# Nanobody mutations against an Actinomycetota thioesterase domain-containing protein

Target, a thioesterase domain-containing protein from Actinomycetota: MDINRLHAISDPIERARAMNEALPDGLDKLMKIEFLSVDSKYLLAQMPVAGNNQPFGILHGGANAVLAESMASIAALFLVEPGDRAVGIQVAMTHHASAKSGIVKGEAFLIHAGRSIATYDVKIHNEDNVLSSSGQVICFLKRS

Starting nanobody, numbered sequentially along the chain: EVQLVESGGGLVQAGGSLRLSCVASGIKLFNYGMAWYRQPPGNERDWVATISDEPTIYADSVKGRFTVSRDNAKNTLYLQMNSLEPEDTATYYCWDVYRAIWGQGTLVTVSS

Predicted complex (target, then binder):
Amino acid sequence: MDINRLHAISDPIERARAMNEALPDGLDKLMKIEFLSVDSKYLLAQMPVAGNNQPFGILHGGANAVLAESMASIAALFLVEPGDRAVGIQVAMTHHASAKSGIVKGEAFLIHAGRSIATYDVKIHNEDNVLSSSGQVICFLKRS
Amino acid sequence: EVQLVESGGGLVQAGGSLRLSCVASGIKLFNYGMAWYRQPPGNERDWVATISDEPTIYADSVKGRFTVSRDNAKNTLYLQMNSLEPEDTATYYCWDVYRAIWGQGTLVTVSS
Repeated sequence: MDINRLHAISDPIERARAMNEALPDGLDKLMKIEFLSVDSKYLLAQMPVAGNNQPFGILHGGANAVLAESMASIAALFLVEPGDRAVGIQVAMTHHASAKSGIVKGEAFLIHAGRSIATYDVKIHNEDNVLSSSGQVICFLKRS
Repeated sequence: EVQLVESGGGLVQAGGSLRLSCVASGIKLFNYGMAWYRQPPGNERDWVATISDEPTIYADSVKGRFTVSRDNAKNTLYLQMNSLEPEDTATYYCWDVYRAIWGQGTLVTVSS
């Protein structure tokens, strides 16, 4: 993944497109997470229900937690210089309503960024625009 | 069936103000992601601002001069442009991030 190129893109929608093209194989790809807008203060992404089901067919609650951590940790990469790292260290999610089909839409909002810690609020809505899950992700910023 | 229609463009003197409107039909604007872009004559489209629930984020070249707002009842997105400069001359477009839909654009010309 070419982090220098991604940092050079100021347009958050274009950065999201470049991010999706640059994603290596891994959990985000397996879950078909797609980034729609990428900025350090605000990130938009989506994820299908199909393939991420819990045993009774609705979206797995844990899939929401993975989406939340991925959104926040990706956004936090743009709080630091290229070559620095951002890693999620806590994810706490509350599930309010089911997502039965279609696409869930996630938003990550920067609440606070210090030298070493960034905190993001996350909201995830189902295809009917009902708040399905919400919570907070704390990221550790590894600066050189 | 889904349409975005921009309006409010025109000729304005440097230092002046304009408010652009983007009226949507066939969708509800307030479901997460809209953006303003502009295309200066003979150049590529430049990103101006993105609005969601919060925060609105702006390109550095327009921070402090441009403000995005919306009116849910009218299904309309606004771009308030203040302290306009000749470099702001462009066709302005609204963009639905999720559906990848552009409006037709509205021309803004800022004279010296």

Every structure and binding outcome here is a computational prediction, not a measurement.

Candidate 1. Ile57Thr is predicted to be unfavorable for binding. In the starting design, the first parent, CDR2 residue Ile57 lies against the target's Pro12 and Asp39. Threonine is smaller and more polar, and may cover this spot less well, but the variant yields no reliable pose in which to check.

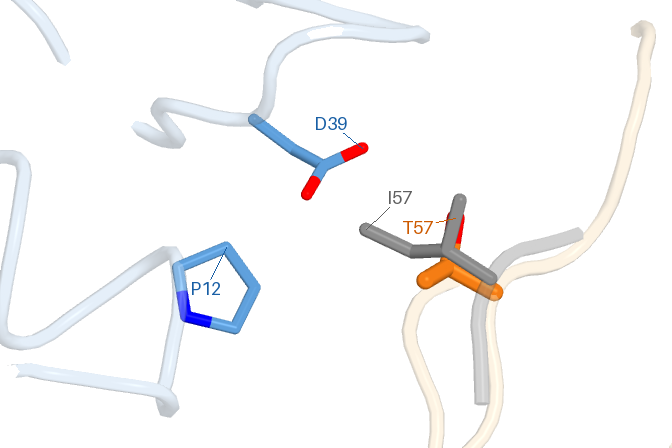
Ile57Thr beside target Pro12 and Asp39, with the old side chain in gray, the new one in orange and target residues in blue. In every panel, a dashed line is a polar contact in that particular model; the discussion ignores those that don't recur across predictions.

Candidate 2. With Tyr32Asp and Gly33Tyr in CDR1, the modelled interaction is severely undermined. Tyr32 rests on the target's Lys105, Glu107 and His125 and hydrogen-bonds to the histidine, while Gly33 just grazes target Leu44. The variant cannot be placed with confidence. An acid near Glu107 or a ring crowded into the glycine's space could each be responsible.

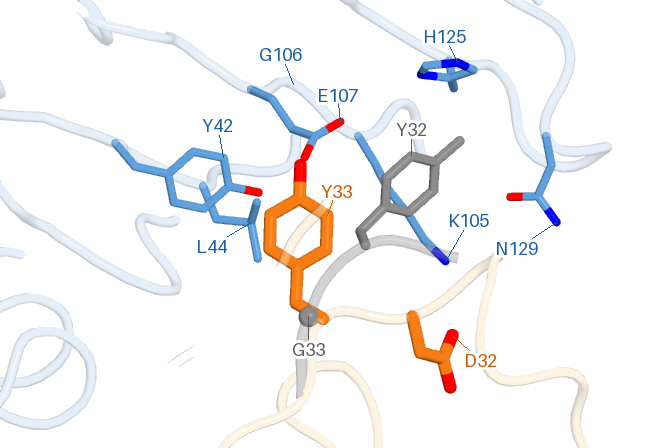
Tyr32Asp and Gly33Tyr laid onto the parent's pose, near target Leu44, Lys105, Glu107 and His125.

Candidate 3. In the Thr50Tyr, Ile57His variant, predicted recognition of the target is poorer. Both positions are in CDR2, where Thr50 brushes the target's Pro12, Ile13 and Ser37 and Ile57 meets Pro12 and Asp39. No dependable pose emerges. The tyrosine may be too large or the histidine too polar, and their effects cannot be separated.

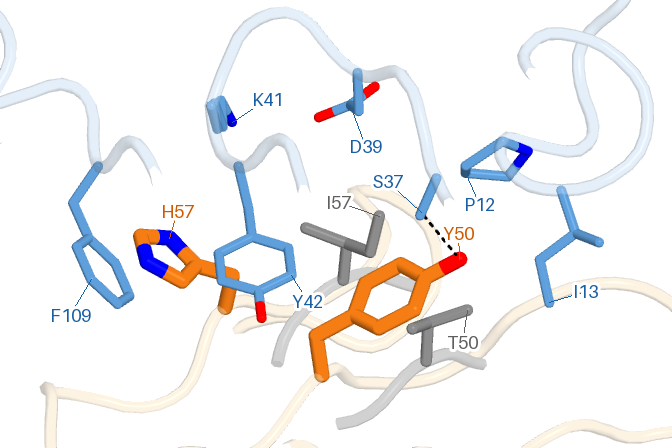
Thr50Tyr and Ile57His with target Pro12, Ile13, Ser37 and Asp39.

Candidate 4. Under Ile57Leu, the computed affinity moves upward. Leucine keeps the contact with target Asp39 and gives up Pro12. Nearby, binder Pro55 settles against target Lys41, although binder Glu54 leaves target Phe109. Two like-charge pairings also disappear: binder Asp53 with target Glu107, and binder Lys63 with target Lys41. Leucine is as nonpolar as isoleucine but branches farther from the backbone, which may let CDR2 sit more comfortably. This candidate becomes the parent.

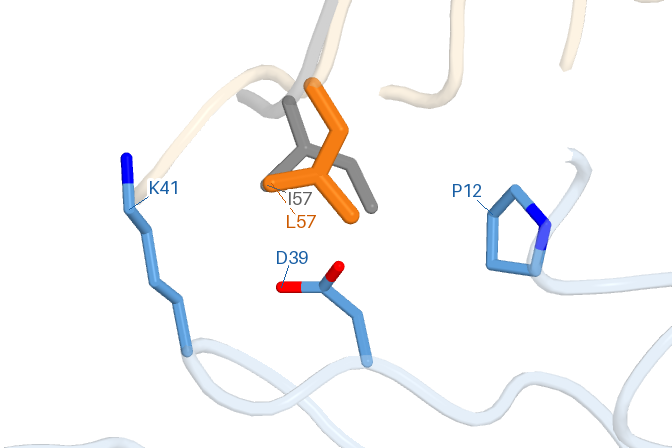
Ile57Leu with target Pro12, Asp39 and Lys41.

Candidate 5. The modelled grip of the Leu57Lys variant loosens sharply. Leu57 lies on target Asp39, so lysine might seem a natural salt-bridge partner, yet no trustworthy pose results. The position probably needs nonpolar bulk, and the target's nearby Lys41 may also repel a positive charge.

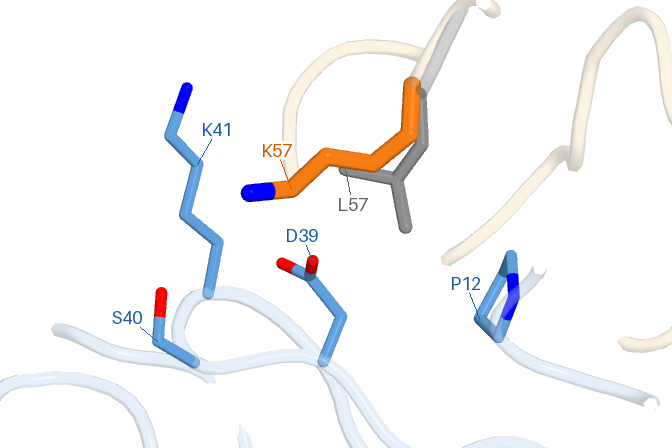
Leu57Lys laid onto the parent's pose, near target Asp39 and Lys41.

Candidate 6. Tyr32Lys is predicted to leave binding essentially unchanged. In this parent, Tyr32 only skims the target's Lys105 and Asn129. Lysine lies against target Glu107 and forms a salt bridge with it, but binder Asp53 again comes close to that glutamate. The attraction and repulsion may offset each other, and the parent keeps its tyrosine.

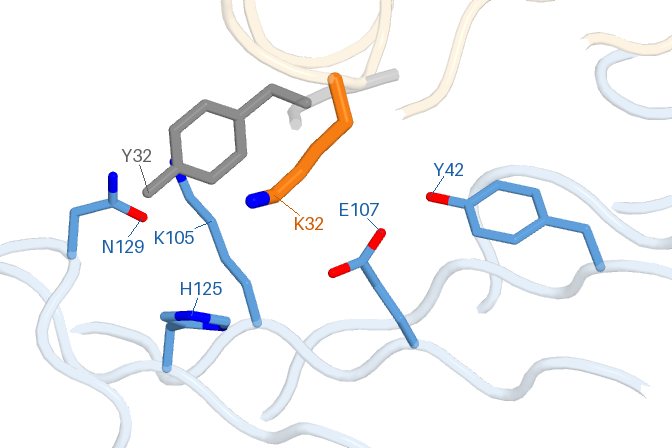
Tyr32Lys with target Lys105, Glu107 and Asn129.

Candidate 7. Ala100Lys is favorable for predicted binding. This CDR3 alanine has no lasting contact with the target, whereas lysine reaches Glu34 on a target strand and forms a salt bridge. Binder Tyr32 regains its hydrogen bond to His125, Leu57 meets Tyr42, and Tyr98 trades Leu44 for Gln46. Binder Trp47 and Pro55 lose their contacts with Ser10 and Lys41, respectively. The new charge pair, made from a previously idle position, is the likeliest source of the gain. Lys100 is carried forward.

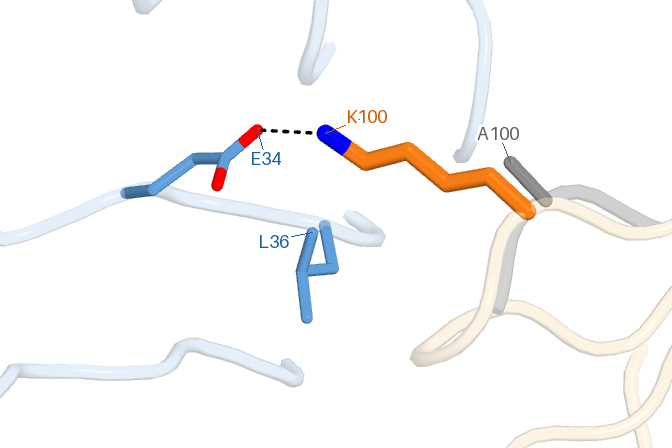
Ala100Lys with target Glu34 and Leu36.

Candidate 8. With Leu29Ile and Ser52Ala, the computed interaction is largely undisturbed. Position 29 in CDR1 makes no stable target contact with either residue. In CDR2, Ala52 keeps the serine's contact with target Tyr42 and adds Leu44, and binder Asp53 gains a backbone hydrogen bond to Tyr42. Binder Tyr32, however, loses Leu44, Glu107 and its hydrogen bond to His125. The gains and losses appear to balance, and neither mutation is kept.

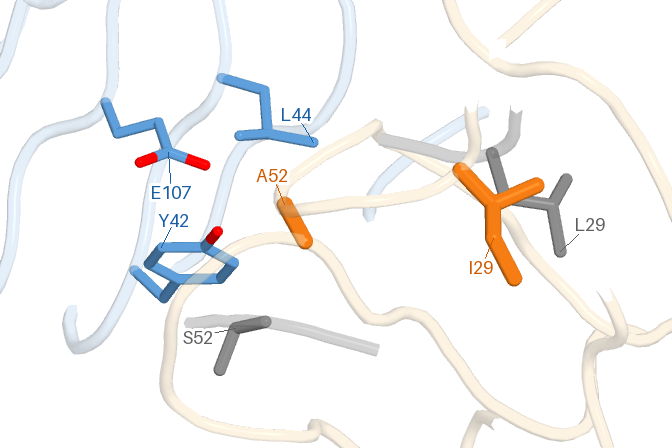
Leu29Ile and Ser52Ala with target Tyr42, Leu44 and Glu107.

Candidate 9. The Asp53Trp variant is expected to recognize the target less well. Tryptophan removes the like-charge pairing between this CDR2 position and target Glu107, and lies against Glu107 and Lys123. At the same time, binder Tyr32 loses its contact with Leu44 and its hydrogen bond to His125. A large ring among these charged side chains may disturb neighboring CDR1 enough to outweigh any relief from repulsion.

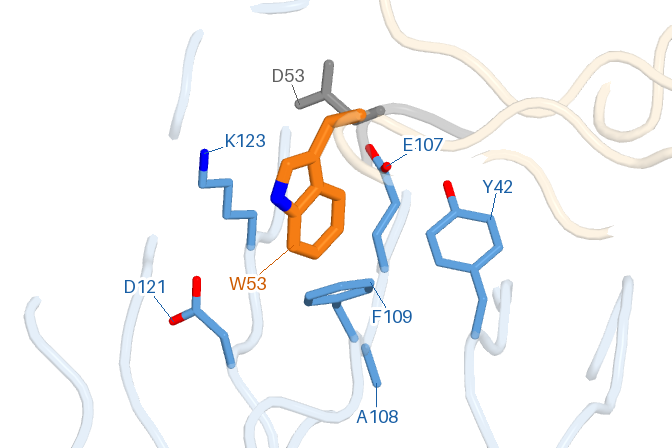
Asp53Trp with target Glu107, Phe109 and Lys123.

Candidate 10. Under Leu57Ser, predicted affinity moves downward. Leu57 by now covers the target's Asp39, Lys41 and Tyr42, while serine scarcely reaches Asp39. As with threonine, a small polar side chain seems unable to replace the packing of a larger aliphatic one.

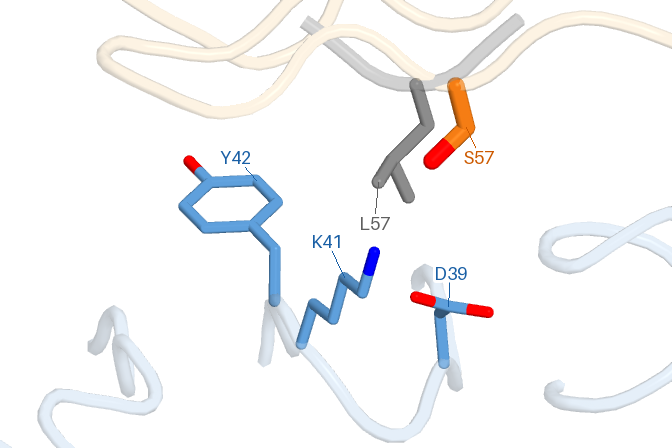
Leu57Ser with target Asp39, Lys41 and Tyr42.

Candidate 11. With Val97Ile and Tyr98Ile in CDR3, the modelled grip tightens greatly. Val97 contacts the target's Ile13 and Leu36, and isoleucine, one carbon larger, reaches Leu44 as well. Tyr98 rests on target Leu36, Gln46 and Lys105, whereas Ile98 only brushes these and Leu44. Binder Tyr32 exchanges its hydrogen bond to His125 for packing and a hydrogen bond with Asn129, Thr50 meets Tyr42, and Leu57 leaves Lys41. Better filling of the hydrophobic patch is a plausible cause, but removing the bulky tyrosine may matter too. Neither mutation is tested alone, and both enter the parent.

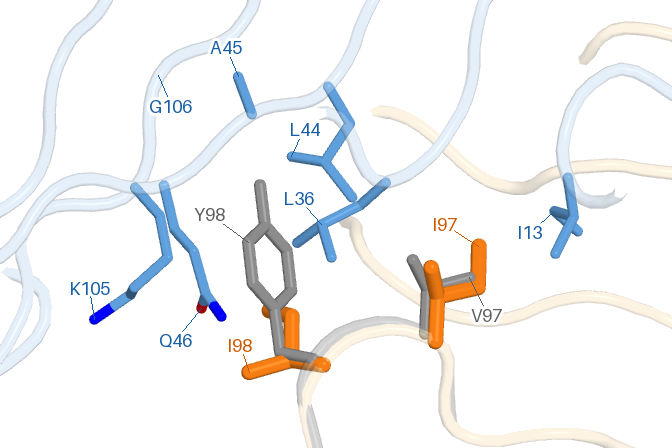
Val97Ile and Tyr98Ile with target Ile13, Leu36, Leu44, Gln46 and Lys105.

Candidate 12. Pro55Val together with Ile97Phe is predicted to weaken binding greatly. Pro55 in CDR2 has no persistent contact in this parent, and valine reaches target Phe109. Phe97 retains the target's Ile13, Leu36 and Leu44 and adds Ser37. Elsewhere, binder Asp53 and Glu54 engage Lys123, the former through a salt bridge, and Trp95 meets Ile13. Binder Tyr32, Trp47 and Asp53 lose packing against Asn129, Asp11 and Glu107, respectively. These exchanges do not readily explain so large a drop, though the rigid ring may fit the patch poorly.

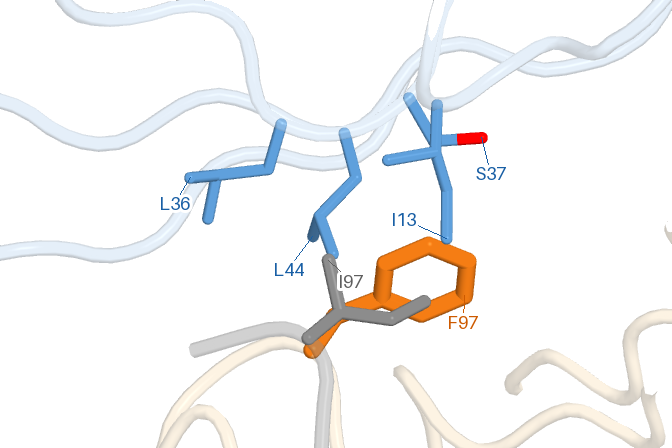
Ile97Phe with target Ile13, Leu36, Ser37 and Leu44.

Candidate 13. Pro55Val on its own is favorable for computed binding. Valine lies against target Tyr42, where proline made no lasting contact, and the other contacts hold. Nonpolar packing on the aromatic ring probably helps, as may a less constrained CDR2 backbone. The result also points to Phe97 as the liability in candidate 12. Val55 joins the parent.

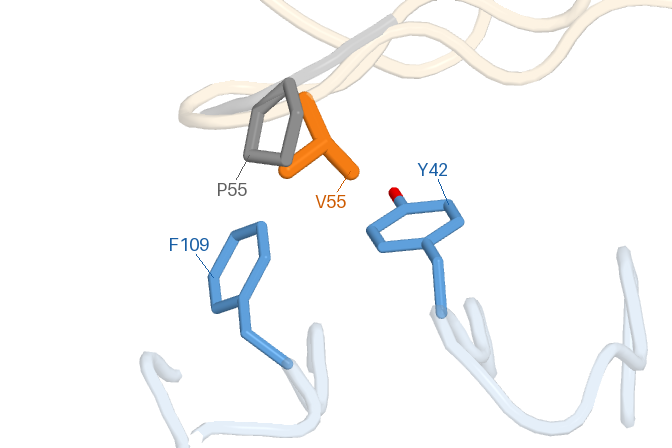
Pro55Val with target Tyr42 and Phe109.

Candidate 14. Ile97Glu undermines the predicted interaction. Of the target's Ile13, Leu36 and Leu44, glutamate retains only Leu36. Binder Phe30 and Tyr32 lose packing against Lys105 and Asn129, respectively, and the salt bridge from binder Lys100 to Glu34 breaks. A carboxylate is costly to bury on a hydrophobic patch, which probably unsettles the surrounding contacts.

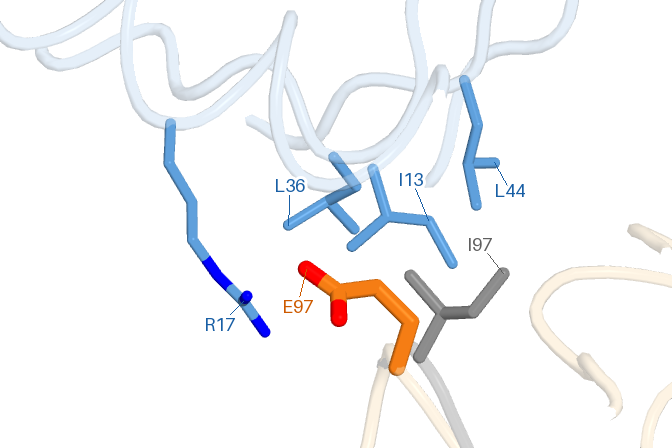
Ile97Glu with target Ile13, Leu36 and Leu44.

Candidate 15. In the Asp53Glu variant, modelled recognition of the target stays about the same. Both acids make a backbone hydrogen bond to target Glu107 and sit near its negative charge. Glutamate loses the aspartate's contact with target Phe109, apparently at little cost. The parent retains Asp53.

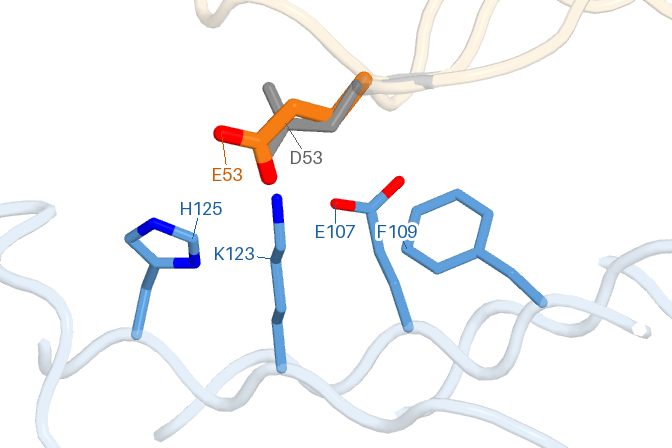
Asp53Glu with target Glu107 and Phe109.

Candidate 16. Under Asp53Tyr and Glu54Val, expected affinity moves far downward. Tyr53 spreads over the target's Glu107, Phe109 and His125 but lacks the backbone hydrogen bond to Glu107. Val54 keeps the contact with Phe109 and forfeits the glutamate's salt bridge to target Lys123. Binder Phe30, Tyr32 and Val55 also lose packing against Lys105, Asn129 and Tyr42, respectively. The ring, as with Trp53, and the missing salt bridge could both contribute.

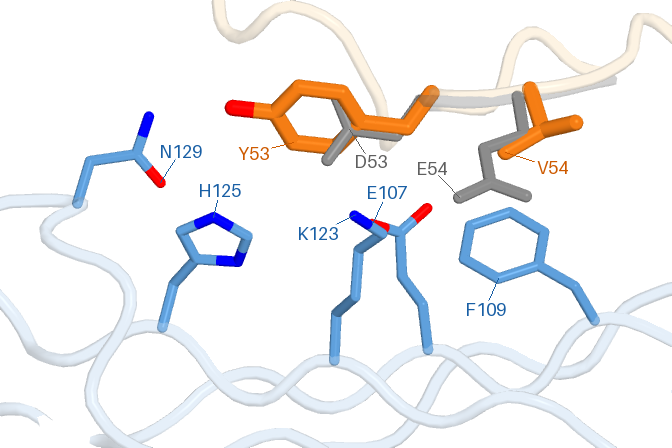
Asp53Tyr and Glu54Val with target Glu107, Phe109, Lys123 and His125.

Candidate 17. The predicted grip of the Ile97Met variant neither tightens nor loosens appreciably. Methionine keeps the target's Ile13 and Leu44 but loses Leu36, while binder Val55 gains Phe109. A flexible nonpolar chain seems able to adapt to this patch in a way that a ring or an acid cannot. Ile97 stays.

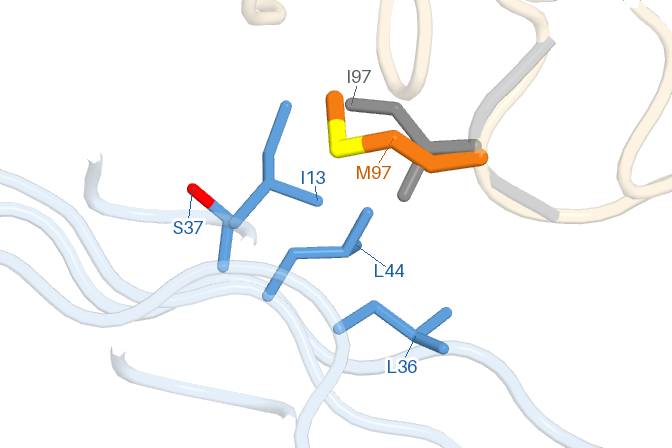
Ile97Met with target Ile13, Leu36 and Leu44.

Candidate 18. Phe30Arg with Asp53Ser is predicted to leave binding much as it is. Phe30 in CDR1 rests on the target's Lys105 and Asn129, whereas arginine only grazes Asn129. Ser53 keeps the backbone hydrogen bond to target Glu107 and replaces the repulsion with a further hydrogen bond, but loses Phe109. Binder Tyr32 loses packing on Asn129, Val55 leaves Tyr42, and Lys63 approaches the like-charged Lys41. A gain from one mutation could be masking a loss from the other. Neither is kept.

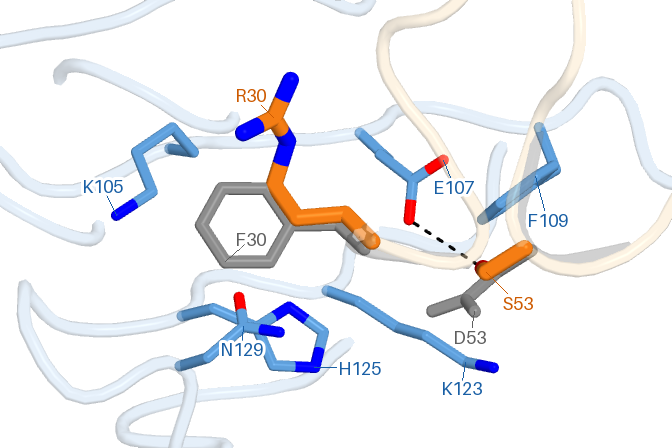
Phe30Arg and Asp53Ser with target Lys105, Glu107, Phe109 and Asn129.

The best design overall is candidate 13, which carries Pro55Val, Ile57Leu, Val97Ile, Tyr98Ile and Ala100Lys. It has a confidently modelled interface and is predicted to bind far better than the starting nanobody.

Final sequence: EVQLVESGGGLVQAGGSLRLSCVASGIKLFNYGMAWYRQPPGNERDWVATISDEVTLYADSVKGRFTVSRDNAKNTLYLQMNSLEPEDTATYYCWDIIRKIWGQGTLVTVSS

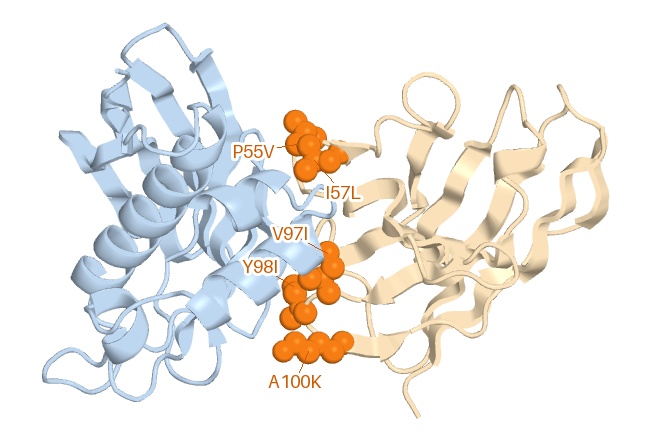
The final complex, with the target in pale blue, the binder in pale orange and the side chains that differ from the start as orange spheres.

Against this target, the predictions favor medium-sized nonpolar side chains at two sites. At the target's Ile13, Leu36 and Leu44 patch, binder position 97 suits isoleucine or methionine, with Ile98 alongside in the best design, while glutamate and apparently phenylalanine are poor choices. Around target Asp39 and Tyr42, binder Leu57 and Val55 are preferred. Small polar residues and lysine are best avoided at 57.

The favored design also pairs binder Lys100 with target Glu34 and binder Glu54 with target Lys123, though only the first pairing is tested by single mutation. Binder position 53, beside target Glu107, accepts either acid, and serine in the one combination tried, but both variants with an aromatic ring there fare worse. Binder Phe30 and Tyr32 cover the region around target Lys105 and Asn129. Lysine is tolerated at 32 in an earlier parent, whereas Asp32 combined with Tyr33 is strongly disfavored. Framework Tyr37 and Trp47, which are never varied, hold the target's Asp11 to Ile13 stretch in both the starting and final models. Throughout, the predictions favor side chains that fit without displacing their neighbors over bulk that merely adds contacts.